Nanobody design against a bacterial MoaD/ThiS family protein

Target sequence: MNASAKIQLKLYATLRKFLPDDCDELDIEPGSSVSDILKQLGIPDNEAKLIFIDGKKGAIDTILKGGERLGVFPPVGGG

Starting nanobody (VHH): QVQLVESGGGLVQPGRSLRLSCAASGYPLSKAYNAWYRQAPGKQRELVASINVLRKINYADSVKGRFTISRDNGKNTVYLQMNSLKPEDTAVYYCNVDVDAYWGQGTQVTVSS

The site on the MoaD/ThiS protein brought together three stretches: Lys17 to Pro20, a strand around Leu26, and a helix ending at Leu41 with the following loop to Pro44. The nanobody's CDR2 covered a mostly nonpolar patch around target Pro20, Leu26 and Leu41, while CDR1 and CDR3 mainly met the helix end and its loop. Residues are numbered sequentially along each chain, not by an antibody scheme. All structures and binding effects were computed, and none was measured.

The first round made L54Q in CDR2, where binder Leu54 rested against target Pro20, Cys23, Leu26 and Leu41. Predicted affinity fell sharply. No reliable binding pose emerged, probably because a polar amide was a poor match for this nonpolar patch.

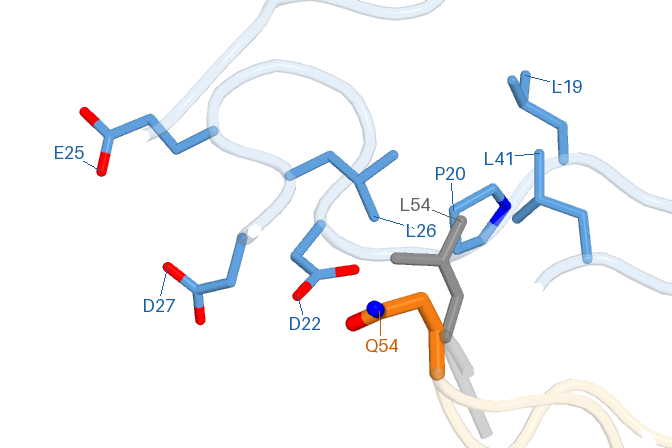
L54Q near target Pro20, Leu26 and Leu41, with the old side chain gray, the new one orange and target residues blue. Only one of the repeated predictions is pictured each time, with dashes for its possible hydrogen bonds; the text goes by what most predictions agree on, which may be fewer bonds.

Round 2 tried L54I, exchanging the same leucine for its isomer. The calculation strongly disfavored it and could not place the nanobody with confidence. Isoleucine is similarly hydrophobic but branches next to the backbone, which suggested that shape mattered here too.

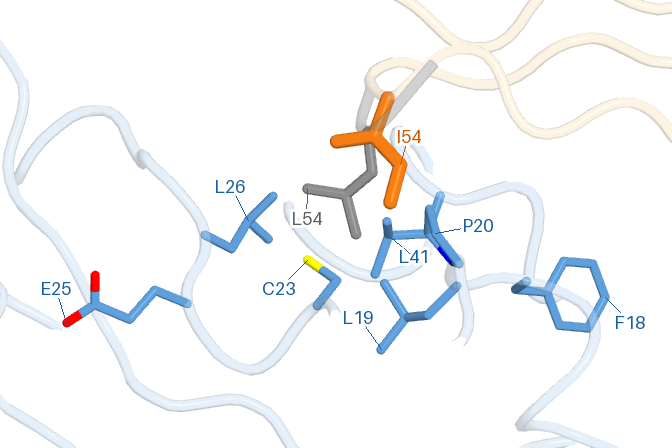
L54I beside target Pro20, Cys23, Leu26 and Leu41.

In round 3, N52F replaced a CDR2 asparagine that hydrogen-bonded to the backbone of target Phe18 and Leu41 and also lay against Leu41. The result was a large predicted loss, with an uncertain pose. A phenyl ring cannot make those bonds and may also have crowded the site.

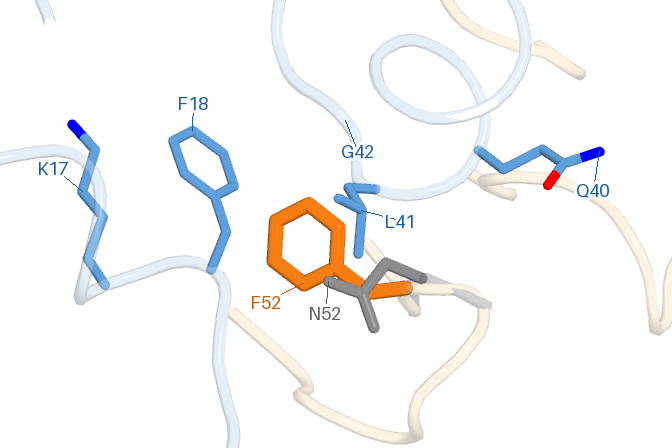
N52F laid onto the parent pose, near target Phe18, Leu41 and Gly42.

N52S, in round 4, put a small polar residue in place of that backbone-binding asparagine. It too was heavily disfavored and gave no dependable complex. Serine can form hydrogen bonds, but it was probably too short to bridge the two stretches of target backbone.

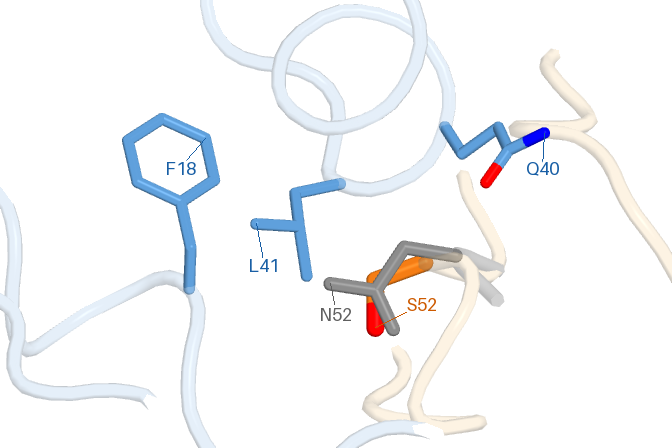
N52S superimposed on the parent pose, with target Phe18, Gln40 and Leu41.

Round 5 made D98Y in CDR3, where binder Asp98 lay against target Lys39. Predicted affinity dropped steeply, and the binding mode was left unresolved. Trading a negative charge beside a lysine for a bulky neutral ring was a plausible cause.

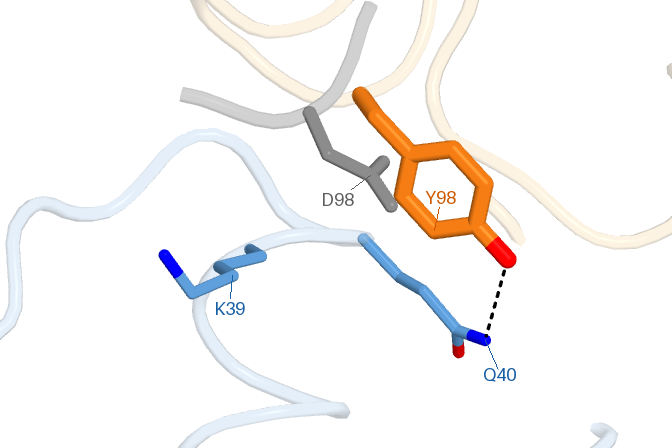
D98Y next to target Lys39 and Gln40.

Binder Lys56 in CDR2 ran along target Phe18, Leu19 and Pro20, and round 6 changed it with K56H. A large predicted loss followed, without a trustworthy pose. The shorter, stiffer histidine may have been unable to follow this surface as lysine's flexible chain did.

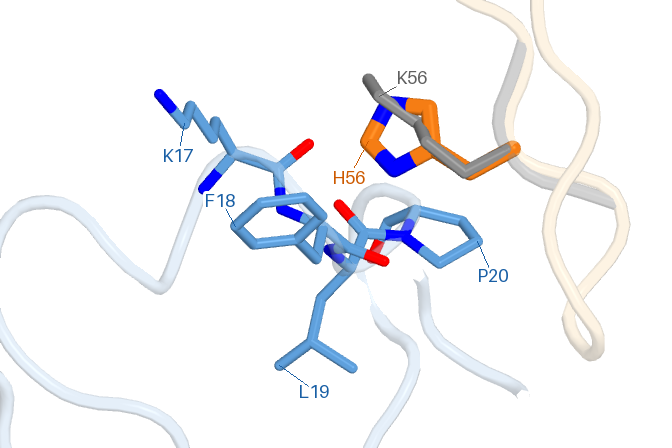
K56H laid onto the parent pose, beside target Phe18, Leu19 and Pro20.

Round 7 introduced K31L in CDR1, removing a lysine that formed a salt bridge with target Glu29. Predicted affinity fell. Leu31 made a backbone hydrogen bond to target Gln40, and binder Lys56 picked up contact with target Lys17, but these apparently did not make up for the lysine.

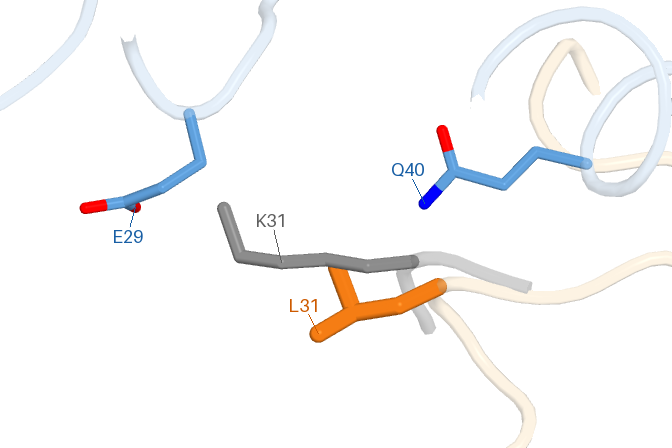
K31L with target Glu29 and Gln40.

Round 8 brought N52V, again at the asparagine that bonded to the backbone of target Phe18 and Leu41. The calculation strongly disfavored it and found no convincing pose. With aromatic, small polar and branched nonpolar replacements all faring badly, the position seemed to depend on both the reach and the hydrogen bonding of the amide.

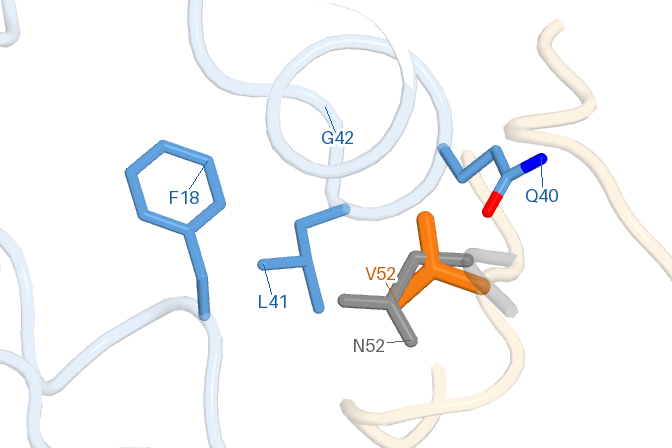
N52V overlaid on the parent pose, near target Phe18, Gln40 and Leu41.

In round 9, Y33N replaced the CDR1 tyrosine that lay over target Gln40 and Gly42. The predicted loss was large, and the nanobody could not be reliably positioned. Glycine leaves backbone exposed for a broad ring to cover, and asparagine probably offered too little surface.

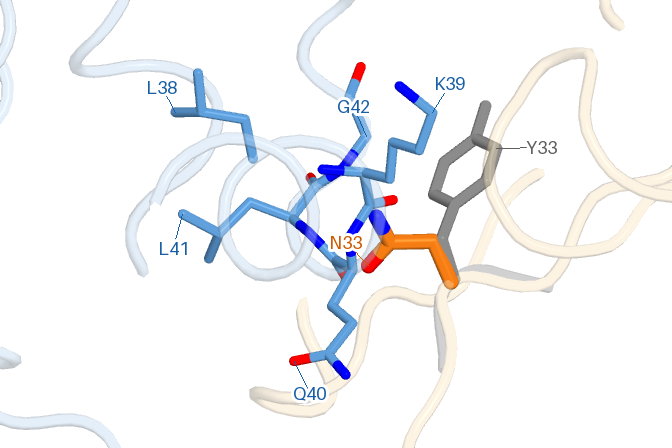
Y33N laid onto the parent pose, beside target Gln40, Leu41 and Gly42.

K56Q, in round 10, substituted a flexible neutral residue for the lysine along target Phe18 to Pro20. Predicted affinity fell far below that of the parent sequence, with no clear pose. Together with the histidine result, this pointed to lysine's length, its charge or both.

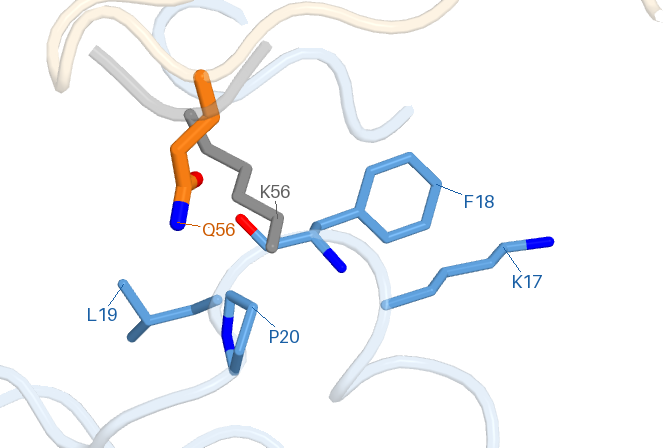
K56Q alongside target Lys17, Phe18, Leu19 and Pro20.

Round 11 made L54F at the leucine that touched target Pro20, Cys23, Leu26 and Leu41. This gave a predicted gain, and the mutation entered the parent sequence. Phe54 contacted target Pro20, Leu26, Gln40 and Leu41, and binder Asn58 gained a hydrogen bond to the backbone of target Lys17. Meanwhile, binder Tyr33 lost contact with target Gln40, as did binder Val53 with target Leu41. The ring likely filled the patch more fully than leucine while avoiding glutamine's polarity and isoleucine's early branch.

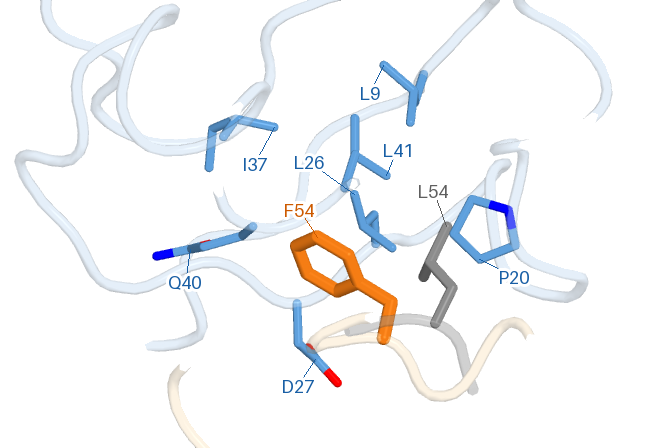
L54F among target Pro20, Leu26, Gln40 and Leu41.

In the new parent sequence, binder Asp98 only grazed target Lys39, and round 12 neutralized it with D98N. The calculation disfavored the change. Asn98 made no lasting target contact, binder Asn52 lost its bond to target Phe18, and binder Val99 lost a contact it now had with target Lys39. Since asparagine is close to aspartate in size, this result and D98Y together suggested that the charge mattered.

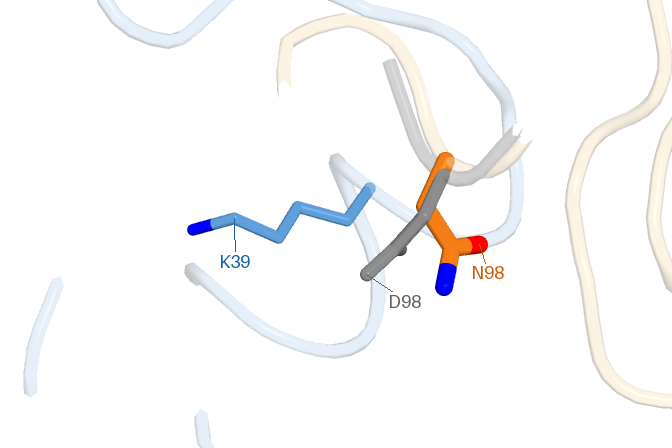
D98N near target Lys39.

Round 13 tested V99L in CDR3, where the valine touched target Lys39, Gly42 and Pro44. Predicted affinity rose, and V99L was carried forward with L54F. Leu99 kept the Lys39 and Gly42 contacts but not Pro44, while binder Asp98 formed a salt bridge with Lys39. The benefit may have been partly indirect, with leucine settling the loop so that its neighbor could pair with the lysine.

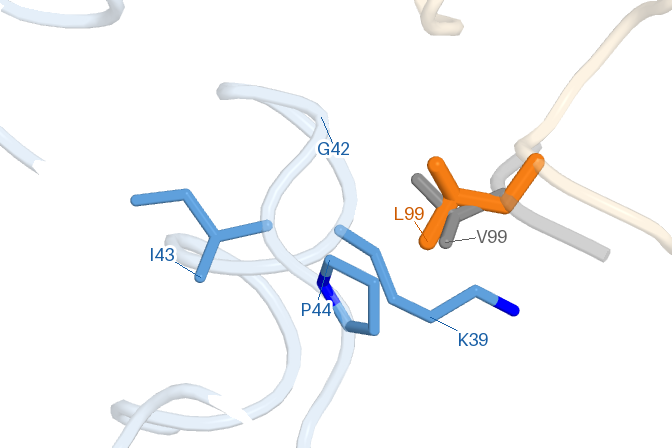
V99L beside target Lys39, Gly42, Ile43 and Pro44.

Binder Val53 in CDR2 rested on target Gln40, and their backbones shared a hydrogen bond. Round 14 replaced it through V53Q, at a large predicted loss. No well-defined complex remained. Although the bond did not involve the side chain, compact, branched valine may have held the loop in the shape needed to make it.

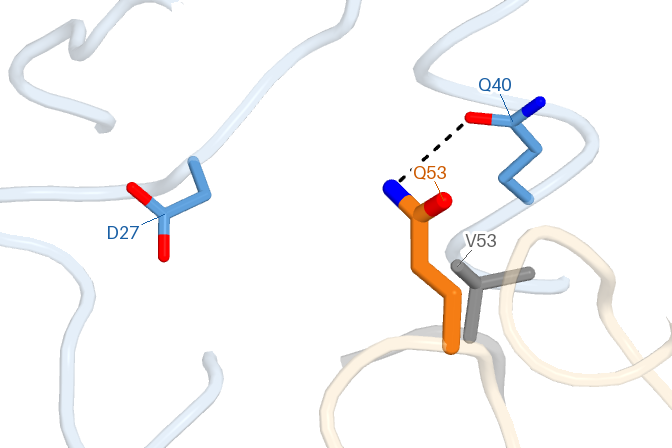
V53Q with target Asp27 and Gln40.

Round 15 applied L99P to the leucine now touching target Lys39 and Gly42. It was disfavored by the calculation. Pro99 contacted target Gly42, Ile43 and Pro44, and the salt bridge from binder Asp98 to target Lys39 disappeared. This fitted the idea that supporting the charge pair was worth more than reaching Pro44, which both valine and proline did.

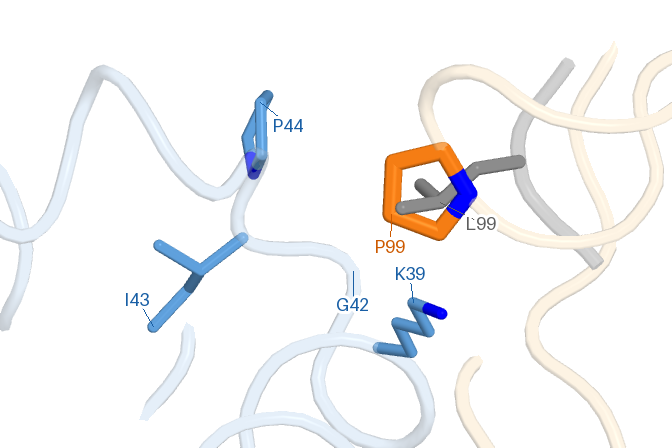
L99P near target Lys39, Gly42, Ile43 and Pro44.

Round 16 repeated K31L on the parent sequence carrying L54F/V99L, in which binder Lys31 merely brushed target Gln40. This time the predicted loss was large. Leu31 had no persistent target contact, and binder Lys56 came away from target Phe18. These small contact changes did not explain the size of the effect.

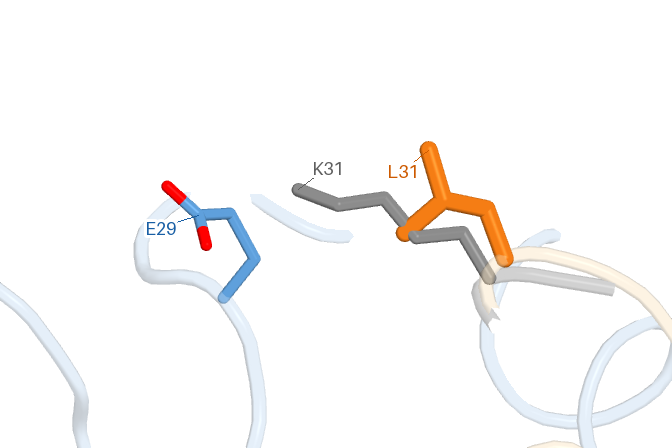
K31L shown with target Glu29.

Round 17 made A101D at a CDR3 alanine that had no stable contact with the target. Predicted affinity was essentially unchanged, and the parent sequence was kept. Asp101 formed a salt bridge with target Lys39, while binder Asp98 gave up its own and simply lay against that lysine. Binder Asn52 also lost its bond to target Phe18. One acid seemed to have taken over from the other without adding anything.

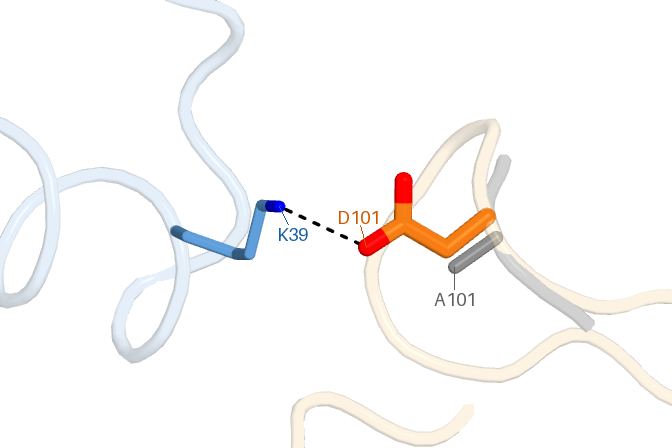
A101D next to target Lys39.

The best design overall was L54F/V99L. It showed a large predicted gain over the starting nanobody, and its interface was modelled with moderate confidence.

Final nanobody: QVQLVESGGGLVQPGRSLRLSCAASGYPLSKAYNAWYRQAPGKQRELVASINVFRKINYADSVKGRFTISRDNGKNTVYLQMNSLKPEDTAVYYCNVDLDAYWGQGTQVTVSS

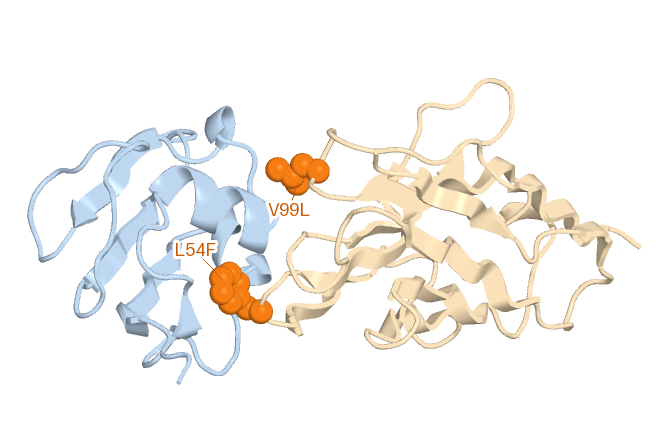
The final complex, with the target pale blue, the nanobody pale orange and the L54F/V99L side chains as orange spheres.

Against this target, the predictions favored an interface built around CDR2. Binder position 54 did best with phenylalanine on the patch formed by target Pro20, Leu26 and Leu41, with leucine second. Around it, the preferred binder residues were Asn52 for bonding to the target backbone, compact Val53 against target Gln40, and long, charged Lys56 along target Phe18 to Pro20. In CDR3, they favored an acid at 98 paired with target Lys39 and leucine beside it at 99. In CDR1, they favored the Tyr33 ring over target Gly42 and keeping Lys31, although its role was unclear.

The calculations argued against polar or beta-branched residues at 54, changing the amide at 52, shortening and neutralizing the side chain at 56, placing amides at 33 or 53, removing the charge at 31 or 98, and putting proline at 99. A second acid near target Lys39 brought no predicted benefit.